Scientist: The target is a YgiT-type zinc finger protein from Paenibacillus, possibly just one domain of it.

Target sequence: MYTRCICDHYMDITVRTVVHARTIHIHRVPVVTCVSCGRSELLTFVKKDVAALIHSRMDMIAENPLALGKAPLHVSFDEQNELASVIASLLDEEESDDMLSRLECRIAERVNQLLDLYLFARTCNDKLWMDELQCRLKQISGFSFESYRVKIS

Starting minibinder: QLFSSSGRYELTESFKAEAKGREFEVFIFRSRSPENPAAFAILIDSEGELYLLVGNDDDIYEIIREFLESL

Backbone model:
């Protein structure tokens, strides 16, 4: 748990590129960064999904070692993860006021969209689509910014 | 307060539940429209697995209870 930096200061949310073994570059990964000391770490909520993506891509490389040649593999995490998609999209916007409230609103918006699609997929009896939508809901549901909002030092 | 301008369903409740030694975070989304009284329960266990339950305003708690009893 890292609700705050070890220096007890405010943490900011940004996106960064995660590089694994100089082979895989994962772009636009949500991280939290201390505004005072600059310490950064992966947003806890997405750590498992980032690790799974790394594993998947390493397995792909192991199965087809010649497919990539010598160039690194590049993956945009915001295209693979619903929460990362929302965070990255919000950070691309020029407005900066009330970022946490706007993020909470956009998360609620995305969950609403996924629930609507789930009901539609259910009426179509499309089980593969329903399973995909549950996976996407898992990527974003239950996220809370309470632990990152305000720290007094 | 989770007043959302963002669509058809509002997150109206969140709470923790326990069944058979397992803990869940439960989130209930309810339709804003009385003519379409859909309700969803999203349950997330301690391992991060998601369970989606679909019902209506009047039976979503019973659906949750039946799910937890079926574990």
């Amino acid at each position: 748990m890292y609700t705050r930096c070890i220096c007890d200061h405010y943490m900011d949310i940004t996106v960064r590129t995660v590089v694994h073994a100089r082979t895989i570059h994962i772009h636009r990964v949500p991280v939290v960064t201390c505004v005072s000391c600059g310490r950064s770490e992966l947003l806890t909520f997405v750590k498992k999904d980032v690790a799974a993506l790394i594993h998947s891509r390493m397995d792909m490389i192991a199965e087809n070692p010649l497919a990539l040649g010598k160039a690194p593999l590049h993956v945009s995490f915001d295209e693979q993860n619903e929460l990362a998609s929302v965070i990255a999209s919000l950070l691309d916007e020029e407005e900066s006021d009330d970022m946490l409230s706007r993020l909470e609103c956009r998360i609620a918006e995305r969950v609403n969209q996924l629930l609507d699609l789930y009901l539609f997929a259910r009426t179509c009896n499309d089980k593969l689509w329903m399973d995909e939508l549950q996976c996407r809901l898992k990527q974003i549901s239950g996220f809370s910014f309470e632990s990152y909002r305000v720290k007094i030092s | 307060q989770l007043f959302s301008s963002s669509g058809r369903y509002e997150l109206t409740e969140s709470f923790k539940a326990e069944a058979k030694g397992r803990e869940f975070e439960v989130f209930i989304f309810r339709s804003r429209s009385p003519e379409n009284p859909a309700a969803f329960a999203i349950l997330i266990d301690s391992e991060g697995e998601l369970y989606l339950l679909v019902g209506n305003d009047d039976d979503i708690y019973e659906i949750i209870r039946e799910f937890l009893e079926s574990l």

Colleague: Every structure and every effect of a sequence change here is inferred by computation, not measured.

Scientist: What happens on changing the binder's glutamate 23 to threonine?

Colleague: It is predicted to be harmless, with binding about the same. Position 23 lies on the second strand, and neither side chain makes lasting contact with the target, so losing the charge probably matters little. The starting design remains the reference, the best so far, against which each variant is compared.

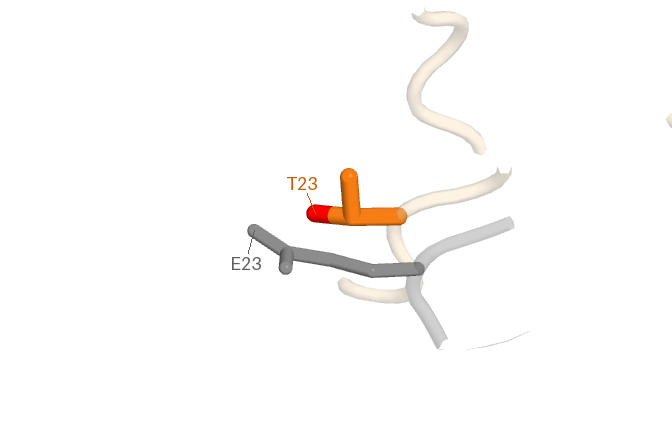
Glutamate 23 to threonine has no target residue near enough to draw; close-ups show the old side chain in gray, the new in orange and target residues in blue. Throughout, dashed lines are the polar contacts of just the one model drawn; the text follows the consensus of the predictions, so the two can differ.

Scientist: And leucine 50 to asparagine, on the fourth strand?

Colleague: Computed binding goes down sharply. Leucine rests against the target's Leu137 and Lys138. Asparagine keeps Lys138 and forms hydrogen bonds to Ser141 and, through the backbone, Gln134, but loses Leu137. The binder also shifts, gaining contacts with the target's Phe145 while giving up others at Gly142, Ser141 and Leu115. The polar bonds seem a poor replacement for nonpolar packing.

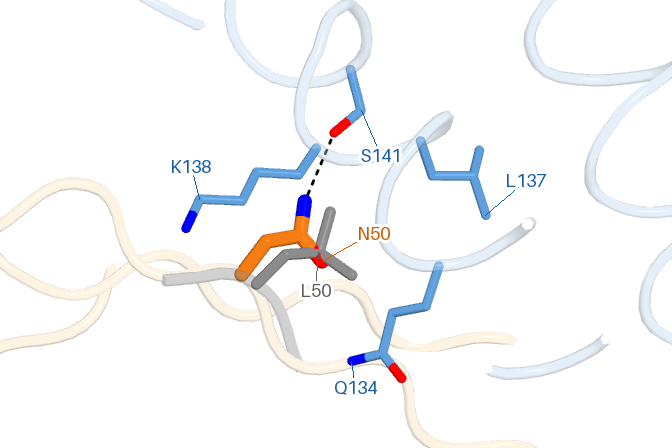
Leucine 50 to asparagine is shown with the target's Gln134, Leu137, Lys138 and Ser141.

Scientist: How does isoleucine 44 to glutamate fare?

Colleague: That substitution is predicted to be damaging. From the third strand, isoleucine leans on the target's Ser141, whereas glutamate forms a salt bridge with its Arg149. New contacts appear with the target's Phe145 and Tyr148, but packing against Gly142, Leu137 and Leu115 disappears. The lost packing may be worth more than the gains.

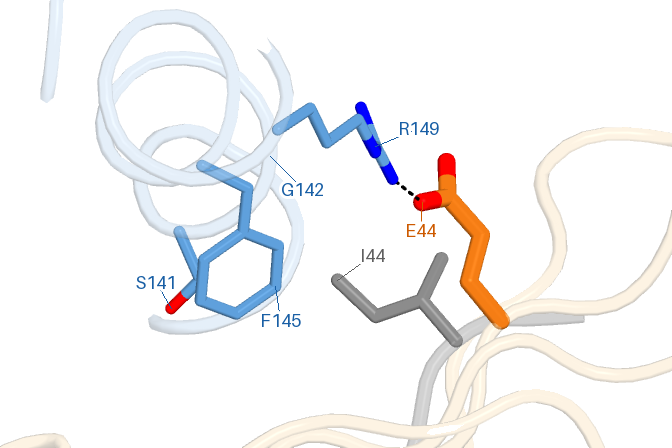
Isoleucine 44 to glutamate appears beside the target's Ser141, Gly142, Phe145 and Arg149.

Scientist: On the first strand, what about tyrosine 9 to serine?

Colleague: The variant is predicted to be very harmful. Tyrosine lies against Asn112, Leu115 and Asp116 on a target helix, with a hydrogen bond to Asp116 and a backbone one to Asn112. With serine, the binder cannot be placed reliably. Serine still has a hydroxyl, but presumably lacks the reach and surface that the ring provides.

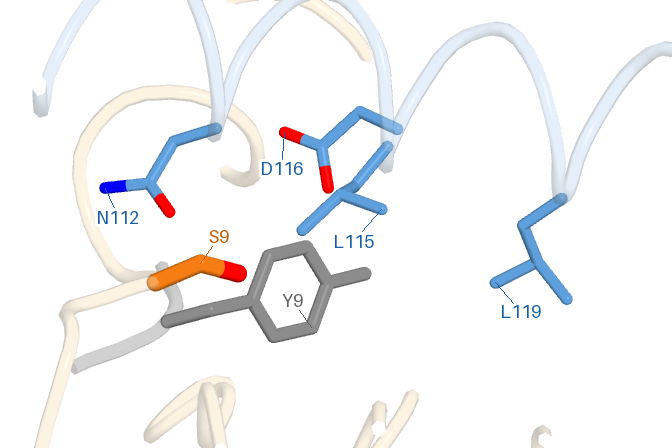
Tyrosine 9 to serine is drawn with the target's Asn112, Leu115, Asp116 and Leu119.

Scientist: Suppose we change tyrosine 9 to arginine.

Colleague: Computed binding falls steeply. Arginine does make a salt bridge with the target's Asp116, adds hydrogen bonds to Asn112 and still touches Leu115. However, the ring's packing on Asn112 and Asp116 is gone, and the binder's neighboring Arg8 loses its backbone bond to Asn112. A complementary charge apparently cannot stand in for an aromatic face.

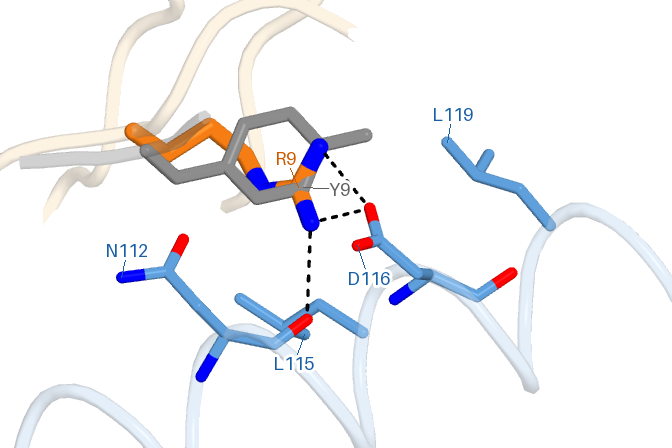
Tyrosine 9 to arginine is shown among the target's Asn112, Leu115, Asp116 and Leu119.

Scientist: What does isoleucine 42 to lysine do?

Colleague: It is predicted to be severely damaging. This third-strand isoleucine sits against the target's Ser141, and with lysine no dependable binding arrangement emerges. Burying a charge may be the problem, though there are no new contacts to check that against.

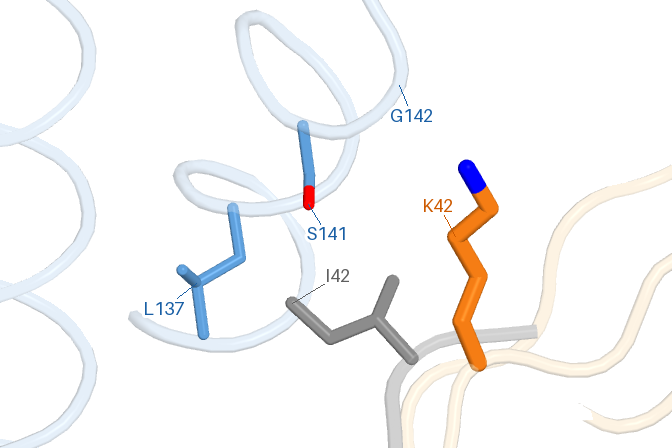
Isoleucine 42 to lysine appears with the target's Leu137, Ser141 and Gly142.

Scientist: And tyrosine 9 to tryptophan?

Colleague: Computed binding goes up, and this variant becomes the reference. Tryptophan preserves the hydrogen bonds to the target's Asn112 and Asp116 and the packing on Asn112 and Leu115, while trading packing on Asp116 for Leu119. Its larger ring probably covers more of the helix's nonpolar surface, and its ring NH can donate a hydrogen bond as tyrosine's hydroxyl does.

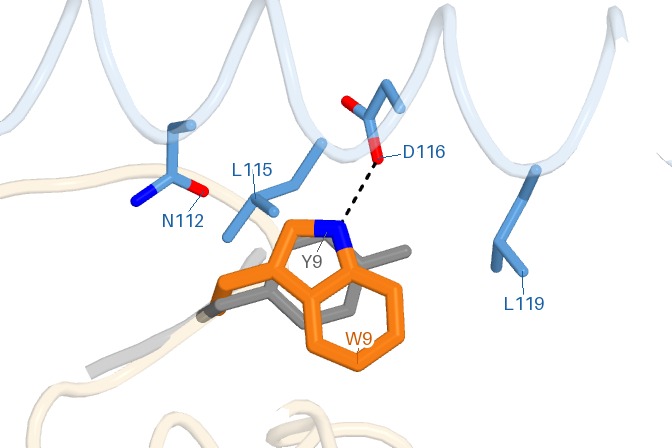
Tyrosine 9 to tryptophan is drawn against the target's Asn112, Leu115, Asp116 and Leu119.

Scientist: With Trp9 in place, how about leucine 50 to tryptophan?

Colleague: That one is predicted to be harmful. Tryptophan retains the target's Leu137 and Lys138, reaches Gln134 and hydrogen-bonds to Ser141. Yet the binder's Ile44 comes off Ser141, and its Glu49 loses a salt bridge with Lys138. The extra bulk seems to disturb the neighbors.

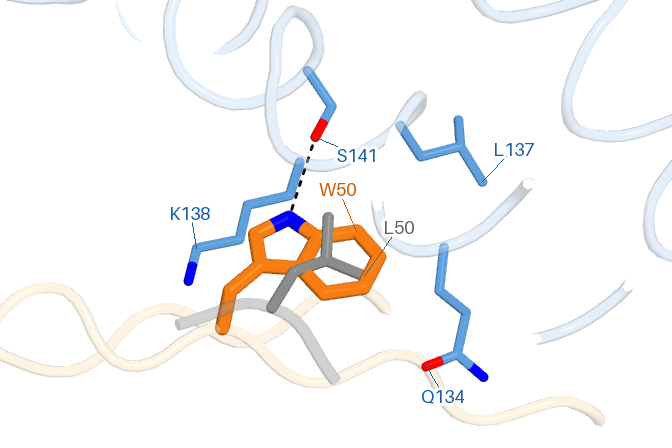
Leucine 50 to tryptophan is shown beside the target's Gln134, Leu137, Lys138 and Ser141.

Scientist: What comes of tryptophan 9 to phenylalanine?

Colleague: Computed binding goes down. Phenylalanine packs against the target's Asn112, Leu115, Asp116 and Leu119 and keeps the backbone bond, but its ring has no donor for the hydrogen bond to Asp116. That missing bond, perhaps along with the smaller ring, is the likely cost, so Trp9 stays.

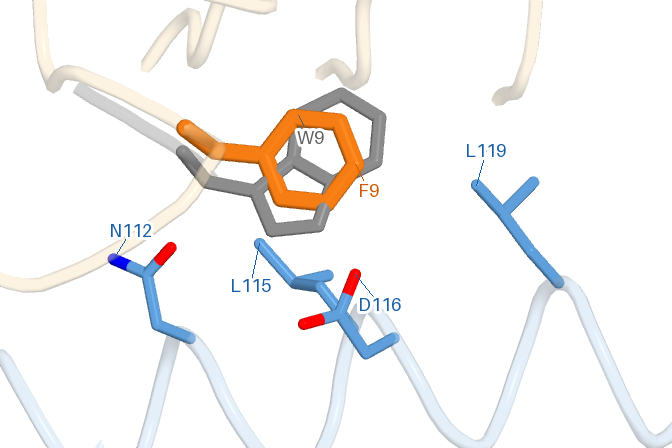
Tryptophan 9 to phenylalanine appears with the target's Asn112, Leu115, Asp116 and Leu119.

Scientist: On the fourth strand, what about valine 54 to glutamate?

Colleague: The substitution is predicted to be damaging. Valine nestles against the target's Tyr118 and Arg122. Glutamate keeps both contacts and adds a hydrogen bond to the tyrosine and a salt bridge to the arginine, so the contacts alone don't explain the decline. Possibly, stripping water from the carboxylate costs more than those bonds return.

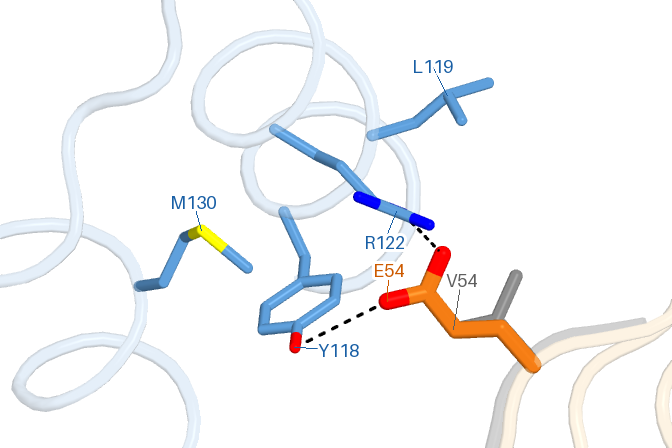
Valine 54 to glutamate is drawn with the target's Tyr118, Leu119, Arg122 and Met130.

Scientist: And leucine 50 to lysine?

Colleague: Computed binding drops a long way. Where leucine packed against the target's Leu137 and Lys138, lysine leaves the binder without a trustworthy placement. A positive charge next to both a nonpolar leucine and another lysine is plausibly a poor fit.

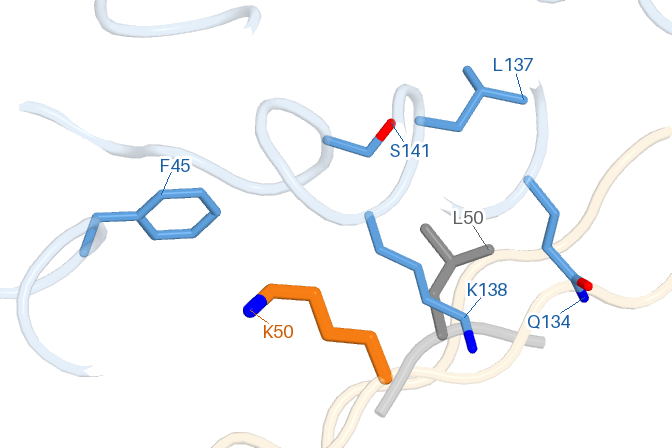
Leucine 50 to lysine is shown with the target's Phe45, Gln134, Leu137, Lys138 and Ser141.

Scientist: In the loop before the first strand, what does arginine 8 to tryptophan do?

Colleague: It is predicted to be harmful. Arginine forms a salt bridge with the target's Asp116 and a backbone hydrogen bond to Asn112, while tryptophan only grazes those residues. The ring that suits position 9 seems unable to replace the charge pairing one residue away.

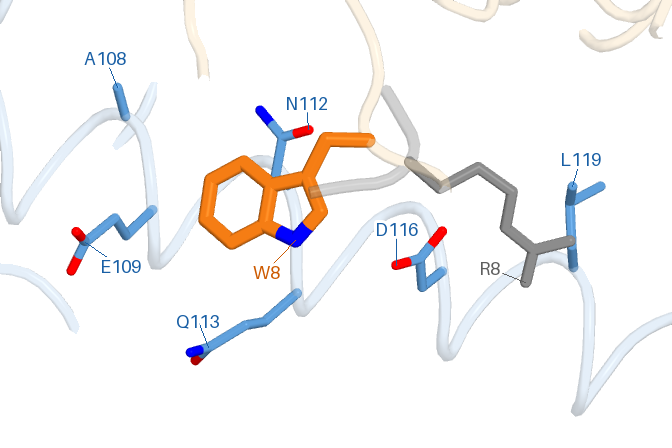
Arginine 8 to tryptophan appears near the target's Ala108, Glu109, Asn112, Gln113, Asp116 and Leu119.

Scientist: How does phenylalanine 29 to tyrosine turn out?

Colleague: This substitution is predicted to be advantageous, so the reference now carries both Trp9 and Tyr29. From the second strand, either ring lies against the target's Val111 and Leu115. The added hydroxyl shows no new hydrogen bond to the target, so the contacts leave the gain unexplained.

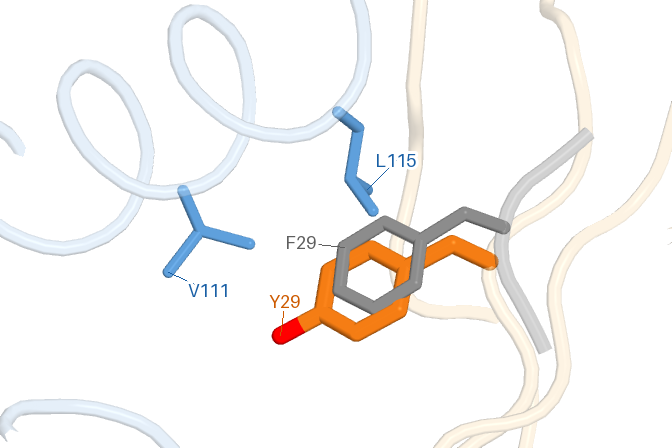
Phenylalanine 29 to tyrosine is drawn beside the target's Val111 and Leu115.

Scientist: What about glutamate 47 to phenylalanine?

Colleague: It is predicted to be tolerated, with no real change, and the reference keeps glutamate. This loop residue hydrogen-bonds to the target's Lys48 through the backbone, both before and after. That probably explains why such different side chains serve equally well.

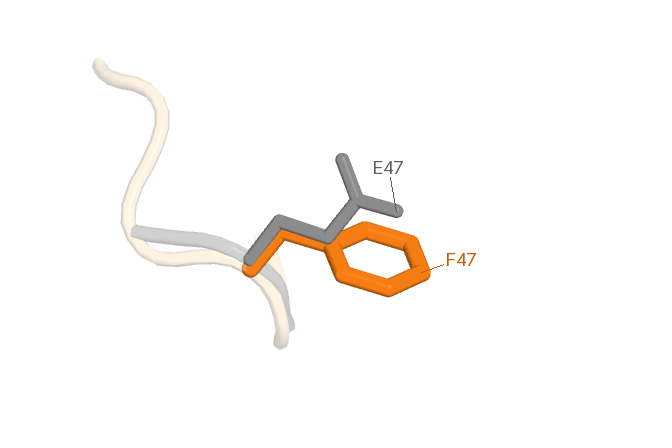
Glutamate 47 to phenylalanine is shown with no target residue close enough to draw.

Scientist: And serine 4 to asparagine?

Colleague: Computed binding stays about level, so serine remains. In this loop near the binder's N-terminus, serine just brushes the target's Cys105 and Glu109, and asparagine brushes only Cys105. Such glancing contacts likely contribute little.

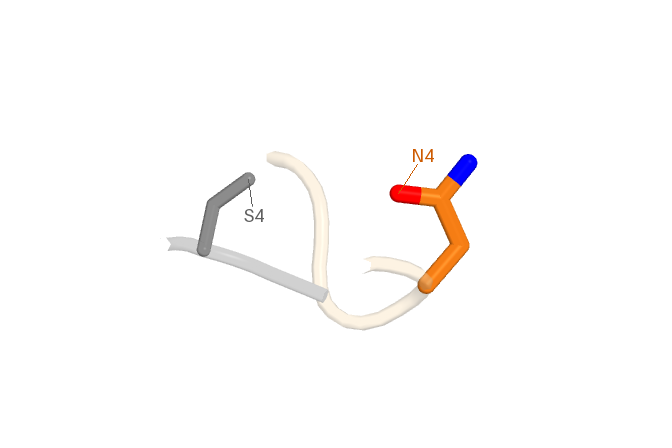
Serine 4 to asparagine is shown with the old binder overlaid on the new pose and no target residue near enough to draw.

Scientist: What is the effect of leucine 50 to valine?

Colleague: It is predicted to be highly damaging. Valine is still nonpolar and still touches the target's Lys138, but the shorter side chain no longer reaches Leu137. Taken with asparagine, lysine and tryptophan, this suggests that the site needs leucine's size and shape as well as its hydrophobicity.

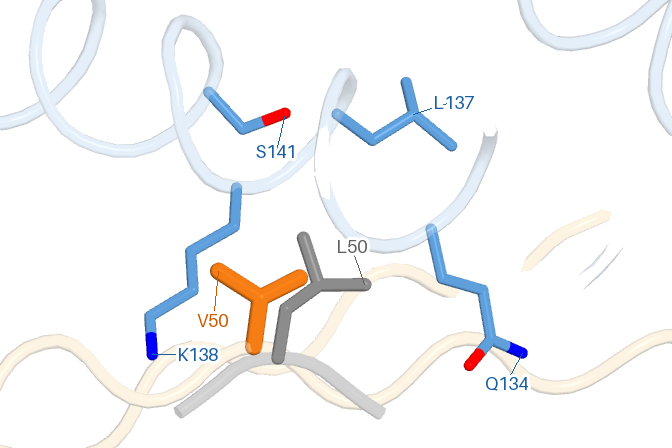
Leucine 50 to valine appears with the target's Gln134, Leu137, Lys138 and Ser141.

Scientist: On the second strand, how about phenylalanine 27 to methionine?

Colleague: The predictions call it harmless, with no clear gain, so the reference is unchanged. Both side chains rest on Gly142 in a target loop. Glycine has no side chain, and a flexible nonpolar residue seems to cover its backbone about as well as a ring.

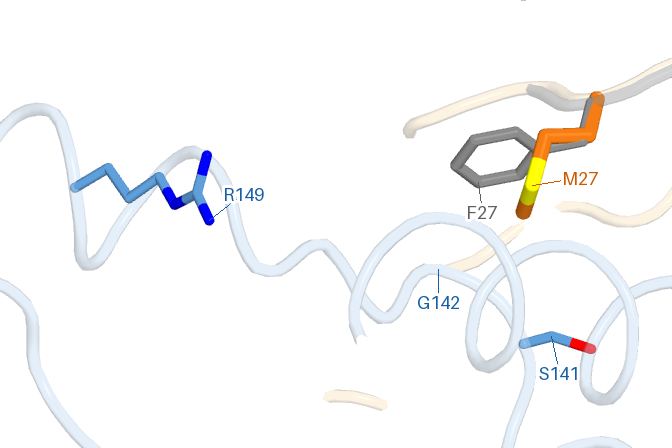
Phenylalanine 27 to methionine is drawn with the target's Ser141, Gly142 and Arg149.

Scientist: And arginine 8 to methionine?

Colleague: Computed binding goes down by a large margin. Methionine keeps the backbone bond to the target's Asn112 but cannot form the salt bridge with Asp116, and the binder's Phe40 also loses contact with the target's Tyr118. Both replacements for Arg8 remove the charge, which suggests that it matters, though the contacts don't settle why methionine fares worse than tryptophan.

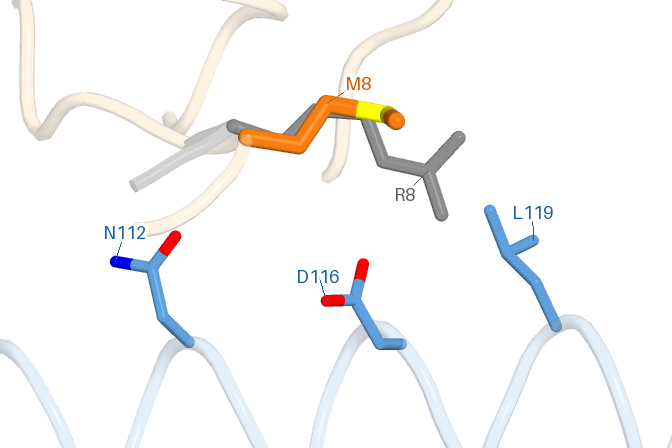
Arginine 8 to methionine is shown beside the target's Asn112, Asp116 and Leu119.

Scientist: Which design comes out best overall?

Colleague: The one combining tyrosine 9 to tryptophan with phenylalanine 29 to tyrosine. Its computed binding is far above that of the starting design, and its interface is predicted with confidence.

Final minibinder: QLFSSSGRWELTESFKAEAKGREFEVFIYRSRSPENPAAFAILIDSEGELYLLVGNDDDIYEIIREFLESL

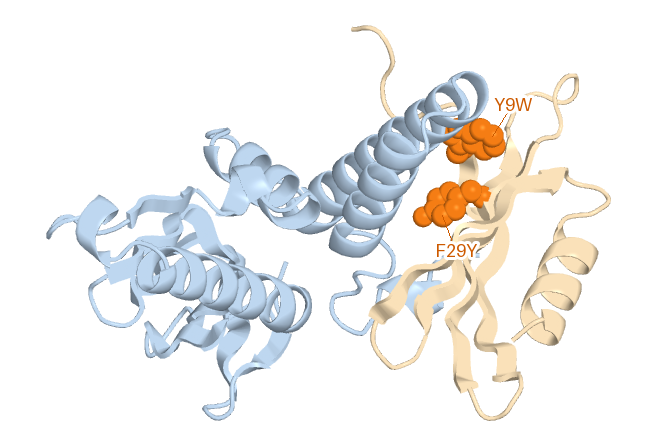
The whole final complex has the target in pale blue, the binder in pale orange and the side chains that differ from the start as orange spheres.

Scientist: So what does this target want from a binder?

Colleague: Along the target helix running through Val111 to Arg122, the predictions favor a positive arginine at binder position 8 to pair with Asp116, and a large aromatic hydrogen-bond donor at 9, ideally tryptophan, covering Leu115 and Leu119. They prefer tyrosine to phenylalanine at 29, and valine to glutamate at 54. The binder's Phe40 and Leu52 also pack against this helix, but neither was varied.

Around the target's Leu137, Lys138 and Ser141, the predictions favor well-fitted nonpolar side chains: leucine at binder position 50 and isoleucine at 42 and 44, with Glu49 alongside pairing with Lys138. Position 27 accepts phenylalanine or methionine, and positions 4, 23 and 47 each tolerate the one substitution tried. The predictions argue against removing the charge at 8, dropping the ring or its donor at 9, making 50 smaller, larger or polar, and putting charges in place of packing residues, even where a new salt bridge forms.